Researcher: What stands out in this site is an arginine on a target strand, with mostly greasy side chains close by. The target is a bacterial thioesterase, and the binder is a 67-residue minibinder.

Target: MEIRPGATAEVALTVTPDRTADVLGNRGVTVLATPFLVGLLEQAAGALIHPHLPPGASTVGTMVEMRHLAPTPVGMTVRARATLLETDGRRYLFAVEAWDEREKVAEGRHERFVIPSLAKFLERATQKIGAAAPPHPPPVRPGPAPREAH
Starting binder: SRRKEYEEYDENGNVRAKMYVELDSETGEIDLRIEALGFDDDDDDGADAVPLEQAAPTIIRFLADFV

Predicted structure:
């Protein structure tokens, strides 16, 4: 089953204290933290495309551009919507939007990239856990930046 | 307005991530762009690009002063 531009999906969260700016180090700011709102927008896009992926595939986020328009206090529900704008089968570009119970709180764009084998992706990412010494990476390469000596 | 930018480079000196955040002091709105570069349809062995899911702790720390 093919997915086409204009398709949408929605997800929601209720703002709890553990999703506020307060727990991210902005003490006393008891509203939904921007990183969690970004996560909800990504979740909407993922929900749209995940049912259409081949077995063993997944997606990852490669871009988010977003305006966080208004704060949402603890206890409110935020709904996020992703709309597919374009795709070539590997890259998916979405319009993303969110509303709390009173007003629009986010708008922007988000891009996801298909990873054909989640297992292979995770294997690469977890190679660090088992290493007593680093694998054979190239050394930290000196940048073109000049050495500073004074 | 307050703003913050960050770029991360791969071992060849190419930009592999960009982050931008701005707080509009008059409206209180936050405008952000976070981008992982180097993903390519034709290269399954891929870039050393870090997708947004893997960069989440860095993104949280980057945004912490603005939320």
């Amino acid at each position: 089953m093919e997915i086409r531009p204009g398709a949408t999906a929605e997800v929601a969260l209720t703002v709890t204290p553990d999703r506020t700016a307060d727990v991210l180090g902005n003490r006393g700011v008891t509203v939904l933290a921007t990183p969690f709102l970004v996560g909800l927008l990504e979740q909407a896009a993922g929900a749209l495309i995940h049912p259409h992926l081949p077995p063993g595939a997944s997606t990852v986020g490669t871009m988010v551009e977003m305006r966080h328009l208004a704060p949402t206090p603890v206890g409110m529900t935020v709904r996020a919507r992703a709309t597919l704008l374009e795709t070539d089968g590997r890259r998916y570009l979405f319009a993303v939007e969110a509303w709390d119970e009173r007003e629009k709180v986010a708008e922007g764009r988000h891009e996801r990239f298909v990873i054909p084998s989640l297992a292979k992706f995770l294997e690469r990412a977890t190679q660090k856990i088992g290493a007593a010494a680093p694998p054979h990476p190239p050394p930290v390469r000196p940048g073109p930046a000049p050495r500073e000596a004074h | 307005s307050r703003r913050k930018e960050y770029e991360e480079y791969d071992e060849n000196g190419n930009v592999r991530a960009k982050m931008y955040v701005e707080l509009d002091s008059e409206t209180g709105e936050i405008d952000l762009r976070i981008e992982a570069l180097g993903f390519d349809d034709d290269d399954d062995d891929g870039a050393d690009a870090v997708p947004l899911e893997q960069a989440a702790p860095t993104i949280i720390r980057f945004l912490a002063d603005f939320v």

Which arginine is it, and what meets it?

Modeller: It is the target's R112. The binder's E53, on its first helix, forms a salt bridge with it and also hydrogen-bonds to the backbone of target G61. Next to E53, binder L52 packs on target G61, T62, M63 and V64. The binder's third strand, residues 29 to 36, runs alongside target residues 62 to 68 and pairs with them backbone to backbone. Further along the helix, binder I60 and L63 reach target P35. All of this, structures and binding outcomes alike, is computed from models, not measured.

Researcher: First round: D40F with I60M. The binder's loop residue D40 only grazes target R90 and F113, while I60 packs on target L24 and P35. Does the pair make this binder stickier to the target?

Modeller: No, it is predicted to be less sticky, so the parent stays. F40 now packs on target T62 and F113, and M60 keeps both old contacts and adds F36. The pose shifts as well. More contact doesn't bring a better prediction here, and the contacts don't say which swap is responsible.

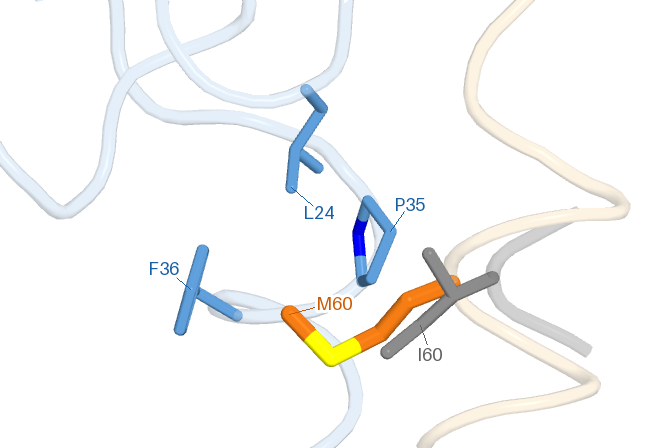
Close-up of the I60M swap, with the old side chain in gray, the new one in orange and target residues L24, P35 and F36 in blue. In every panel, a dashed line is a polar contact in that particular model; a bond that most other predictions lack is treated as absent in the text.

Researcher: Next, L32F alone. L32 is mid-strand in the binder, packing on target V38 and M66 and pairing with M66 through its backbone. Does the swap reduce the binder's affinity for the target?

Modeller: Yes, the models expect it to, and the parent is unchanged. F32 keeps the backbone pairing and touches more: target T34, V38, V64 and M66. But the pose shifts, and binder I60 loses its packing on target L24. My inference is that the bulkier ring fits only by disturbing contacts elsewhere.

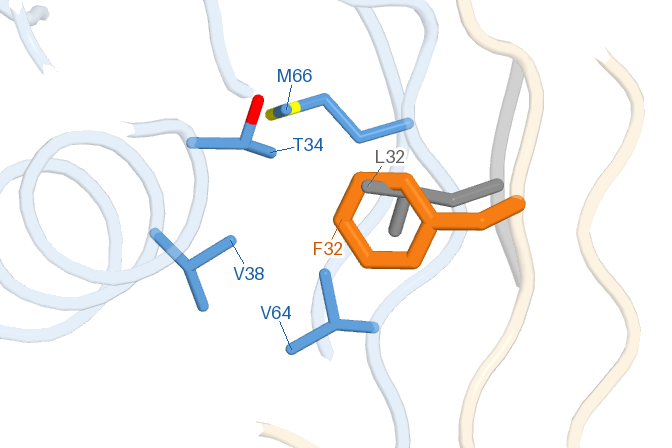
Close-up of the L32F swap beside target residues T34, V38, V64 and M66.

Researcher: Now E29D plus D48Y. At the start of that strand, binder E29 has a salt bridge with target R67 and packs on L69. Loop residue D48 has a salt bridge with target R124. Is binding impaired by these swaps?

Modeller: Yes, impaired, by prediction; neither is carried forward. D29 still packs on target R67 and L69, but its salt bridge is gone, though neighbouring binder D31 picks one up with R67. Y48 finds no steady contact. Tyrosine has no negative charge to offer R124, which may be part of the cost, but the two swaps can't be separated.

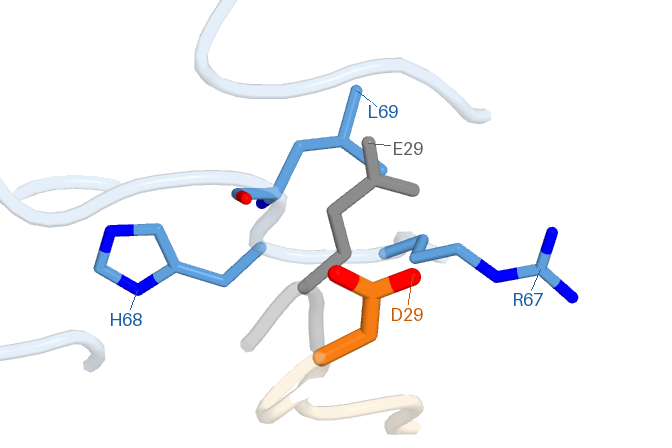
Close-up of the E29D swap beside target residues R67, H68 and L69.

Researcher: D40 again, this time D40Y by itself. The aspartate still only grazes target R90 and F113. Tell me plainly whether this helps or harms the binder's binding.

Modeller: Harms, according to the models, and the parent stands. Y40 does pack on target F113, ring against ring. However, the pose shifts and binder I60 loses its packing on target P35. The local contact improves, so the likelier cost is that shift.

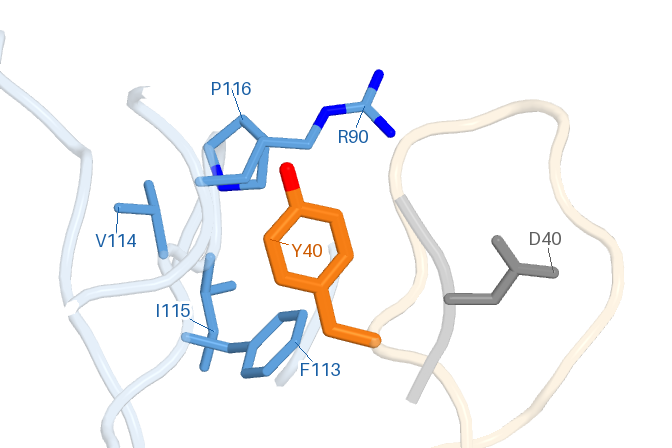
Close-up of the D40Y swap, with the old binder laid onto the new pose, near target residues R90, F113, V114, I115 and P116.

Researcher: Two strand positions together: R33V and E35Q. Binder R33 packs on target M63 and has a salt bridge with E65, and E35 packs on M63. Does the pair make the binder stickier?

Modeller: No, less sticky, as predicted, so both are dropped. V33 still packs on target E65 but can't form a salt bridge, and Q35 hardly touches T62 or M63. Binder L32 also loses target V38, and I34 loses its packing on V64. Valine's lack of charge opposite a glutamate is a plausible part of the loss, though E35Q came with it.

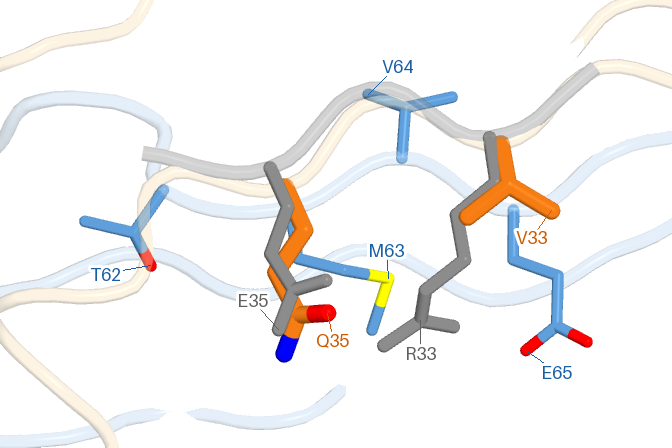
Close-up of the R33V and E35Q swaps beside target residues T62, M63, V64 and E65.

Researcher: Then E35P alone, at the same strand position packing on target M63. Does it reduce the binder's affinity?

Modeller: Yes, and by a large margin in the predictions. The parent remains. The model can't place P35 against the target with any confidence, so there are no new contacts to read. Proline generally suits the middle of a strand badly, which is the likely reason.

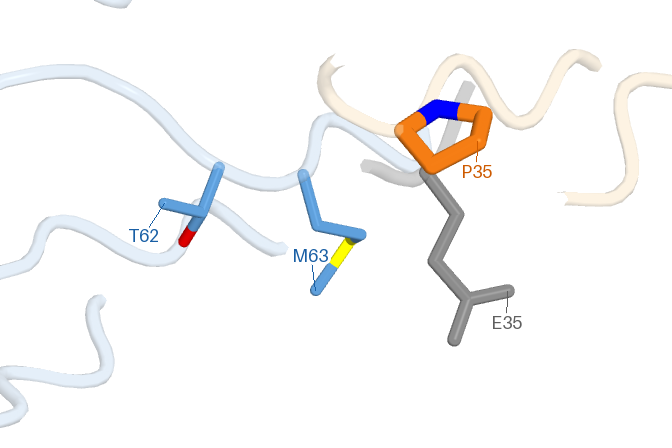
Close-up of the E35P swap beside target residues T62 and M63.

Researcher: On to the helix: L52S. Binder L52 packs on target G61, T62, M63 and V64, and its backbone hydrogen-bonds with G61. Is binding impaired?

Modeller: Yes, the prediction is weaker binding, and the swap isn't kept. The binder settles in a different pose, where S52 has only a marginal contact with target F121. Serine is small and polar, so it probably can't replace leucine's greasy packing.

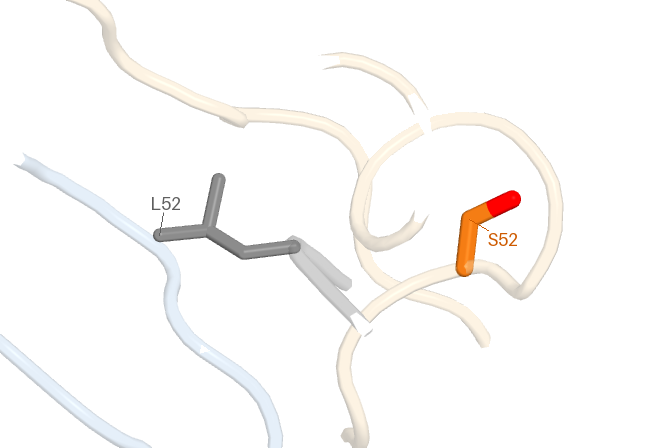
Close-up of the L52S swap, with the old binder laid onto the new pose and no target residue near enough to be drawn.

Researcher: One turn along the same helix, A56R. The alanine has no steady contact with the target. Tell me plainly: helps or harms?

Modeller: Helps, in the models, and A56R joins the parent. R56 forms a salt bridge with target E42, a residue the binder's E53 had been sitting near with the same negative charge. That like-charge contact is no longer seen. The pose shifts, and the backbone of binder V67 now hydrogen-bonds with target T34. The simplest inference is that a positive charge suits this acidic spot.

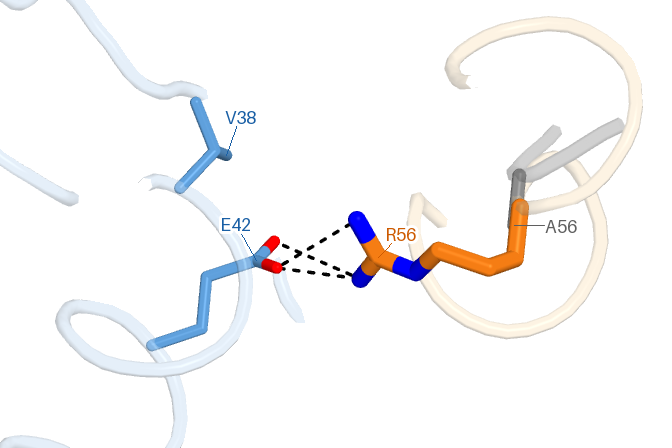
Close-up of the A56R swap beside target residues V38 and E42.

Researcher: With that parent, E5H and E29V. Binder E5, on the first strand, brushes target R147. E29 has its salt bridge with R67 and its packing on L69. Do these make the binder stickier?

Modeller: Yes, stickier by prediction, and both are carried forward. H5 has no steady contact. V29 gives up the salt bridge but keeps packing on target L69. Binder V67 trades its hydrogen bond with T34 for packing on N26. A greasy side chain may simply suit L69, but the gain belongs to the pair until one swap is tested alone.

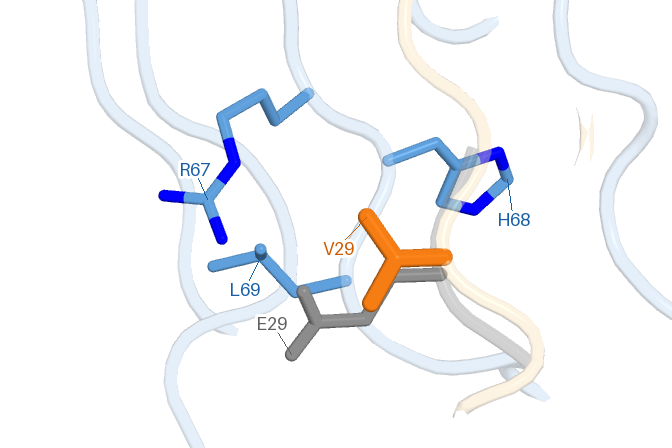
Close-up of the E29V swap beside target residues R67, H68 and L69.

Researcher: Next pair: I30E and A64L. Binder I30 pairs with target H68 through its backbone. A64, late in the helix, packs on target L24, and its backbone hydrogen-bonds to N26. Does this reduce the affinity?

Modeller: Yes, the predicted drop is large, so the parent holds. Neither new residue can be placed confidently against the target. A64L puts more bulk where a small side chain sat close to L24, and I30E puts a charge in place of a greasy residue. Either could be at fault.

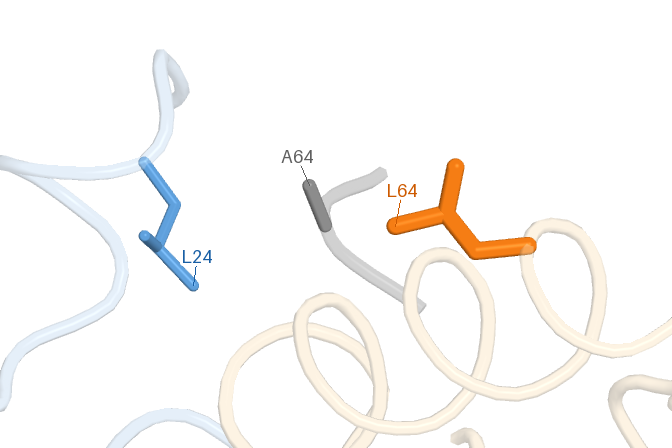
Close-up of the A64L swap, with the variant laid onto the earlier design's pose, beside target residue L24.

Researcher: L32F returns, now with I34D. Binder L32 packs on target V38 and M66, I34 packs on V64, and both pair with the target strand through their backbones. Is binding impaired?

Modeller: Yes, severely, in the predictions, and the parent is kept. There is no trustworthy placement for either residue. L32F alone cost less, against an earlier parent, so I34D probably adds to the damage: a charged aspartate is a poor match for greasy V64.

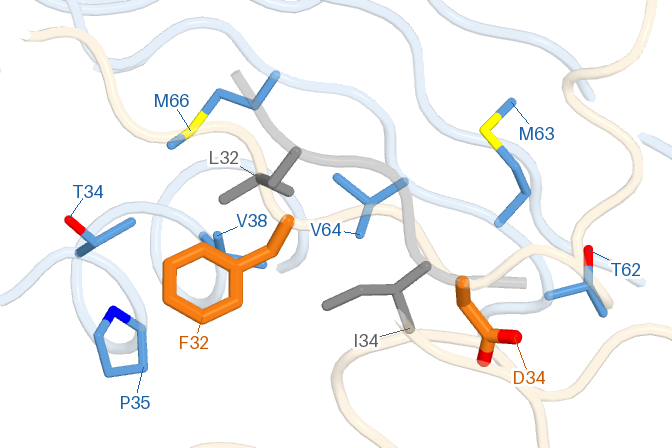
Close-up of the L32F and I34D swaps, with the variant laid onto the earlier design's pose, near target residues T34, P35, V38, T62, M63, V64 and M66.

Researcher: Now E53F and I60F. Binder E53 holds target R112 by a salt bridge, hydrogen-bonds to the G61 backbone and packs on V60. I60 packs on L24 and P35. Tell me plainly, helps or harms?

Modeller: Harms, and the modelled loss is large; neither is kept. F53 moves onto target P35 and V38, leaving R112 and G61 without their partner. F60 keeps L24 and P35 and adds F36. Binder F39 and P51 each lose a contact too. Phenylalanine can't supply the charge R112 was paired with, a likely cost, although I60F may share the blame.

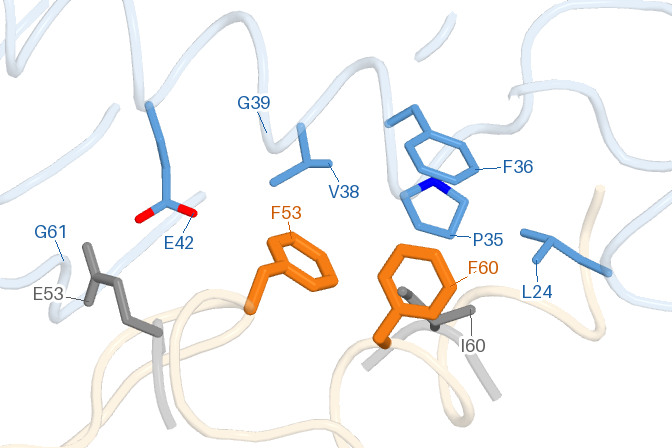
Close-up of the E53F and I60F swaps near target residues L24, P35, F36, V38, G39, E42 and G61.

Researcher: K18R and L37F, on the binder's second and third strands. Neither old residue has steady contact with the target. Does the pair make the binder stickier?

Modeller: Yes, it is predicted to be stickier, and both swaps enter the parent. Yet R18 and F37 don't touch the target steadily either, and no other contact changes. The interface doesn't explain this gain. An effect within the binder itself is possible, but nothing here shows it.

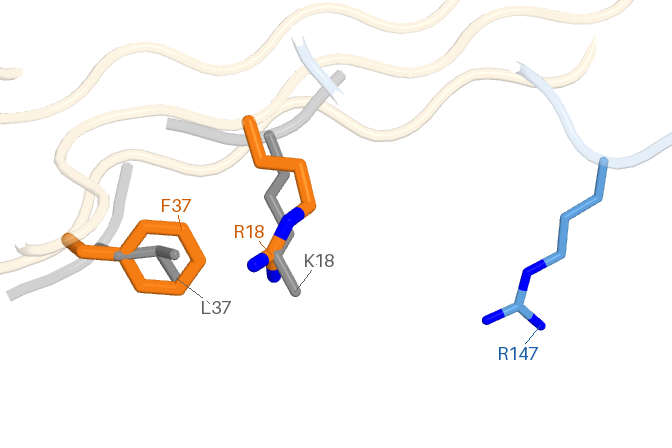
Close-up of the K18R and L37F swaps, with target residue R147 drawn.

Researcher: A49T, in the loop before the helix. The alanine makes no steady target contact. Does the swap reduce affinity?

Modeller: Yes, greatly, as computed, so A49 stays. T49 touches nothing on the target either. Elsewhere, binder A36 loses its packing on target T62 and V67 loses N26, while H5 gains a hydrogen bond to the backbone of P144. Those changes are too modest to account clearly for so large a drop.

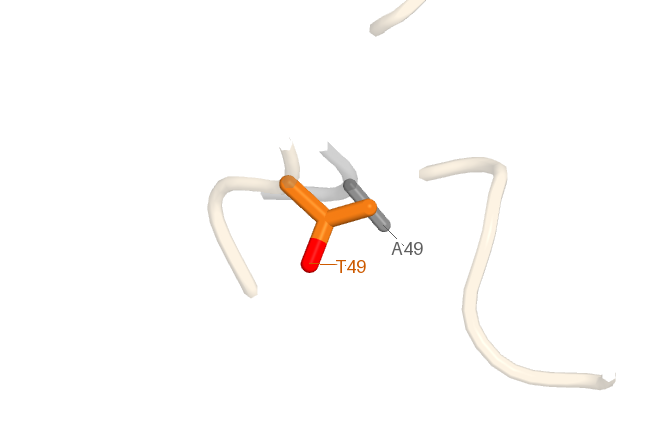
Close-up of the A49T swap, with no target residue near enough to be drawn.

Researcher: D31E, on the binder's third strand, where the aspartate packs on target R67. Is binding impaired?

Modeller: No, it is predicted to be preserved, about level with the parent, which stays as it was. E31 packs on R67 just as D31 did. The negative charge is the same and the side chain only slightly longer, which fits a neutral result.

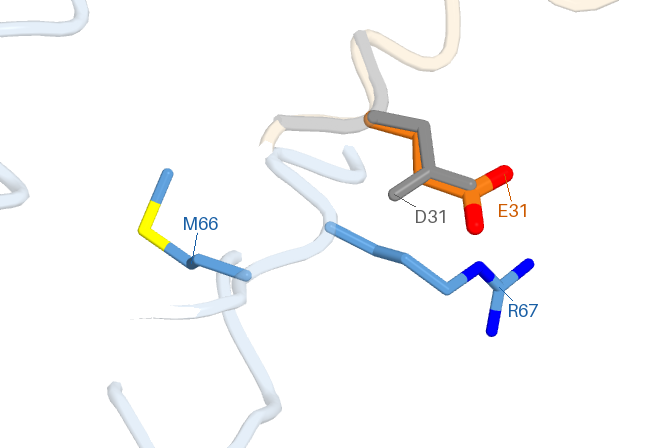
Close-up of the D31E swap beside target residues M66 and R67.

Researcher: The same kind of swap in the acidic loop: D41E. D41 only skims target R90. Helps or harms, plainly?

Modeller: Neither, really, by prediction, and the parent is unchanged. E41 skims R90 in the same way. With the charge kept and so little contact at stake, little should change.

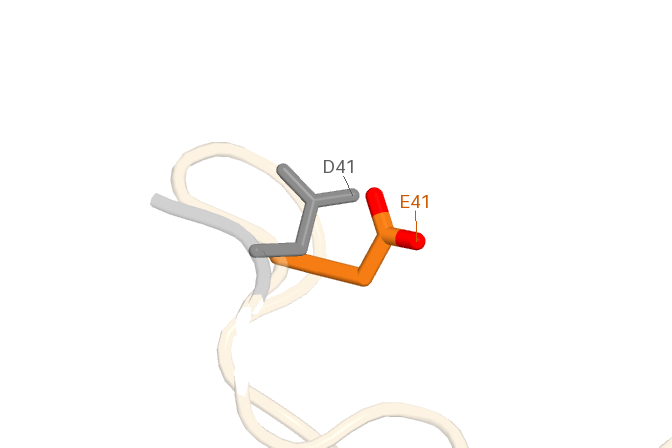
Close-up of the D41E swap, with no target residue near enough to be drawn.

Researcher: D42E with P51L. Binder D42 has a salt bridge with target R90, and P51 packs on V60 and F121. Stickier?

Modeller: No, far less sticky in the predictions, and both are left out. L51 keeps both of its contacts, but E42 has no steady one. Binder D44 and D45 pick up contacts with target R90 and R124, while A64 and V67 lose theirs with N26. Losing the D42 salt bridge may matter, but P51L can't be cleared.

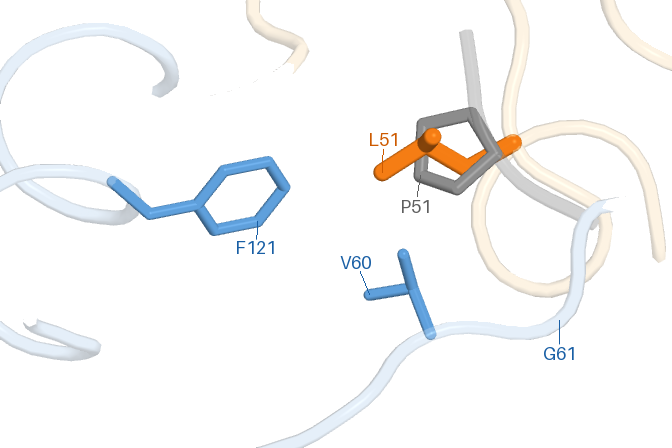
Close-up of the P51L swap beside target residues V60, G61 and F121.

Researcher: So which design is the overall best?

Modeller: The parent from the K18R and L37F round, which nothing later displaces. It carries A56R, E5H, E29V, K18R and L37F, and is predicted to bind far better than the start.

Final binder: SRRKHYEEYDENGNVRARMYVELDSETGVIDLRIEAFGFDDDDDDGADAVPLEQARPTIIRFLADFV

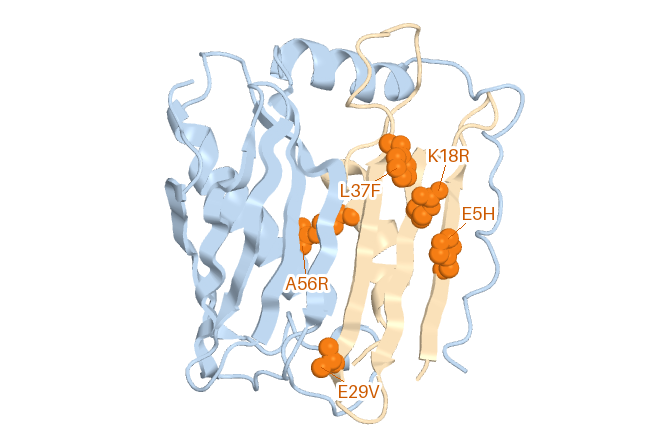
The whole complex, with the target in pale blue, the binder in pale orange and the side chains that differ from the start as orange spheres.

Researcher: What does this target want from a binder, then?

Modeller: The predictions favor a strand that pairs with target residues 62 to 68, with greasy side chains facing its greasy patches. Keep leucine at binder 32: phenylalanine does worse alone, and worse still alongside I34D. Keep I30 and I34 too, since acidic replacements appear only in pairs that fail badly. Avoid proline at 35. Position 29 seems to accept valine against target L69, though that evidence comes from a pair.

On the helix, L52 needs to stay large and greasy. An acid at 53 suits target R112, and a positive charge at 56 suits E42, the clearest single gain. Leave I60 and A64 alone: larger side chains there appear only in losing pairs.

In the loops, keep D42 near target R90, and don't fill position 40 with an aromatic ring, despite the extra contact. At 31 and 41, aspartate and glutamate look interchangeable. A49 deserves caution, because threonine costs a lot there for reasons the contacts don't show. Above all, a new contact is worth little if the rest of the binder has to move to make it.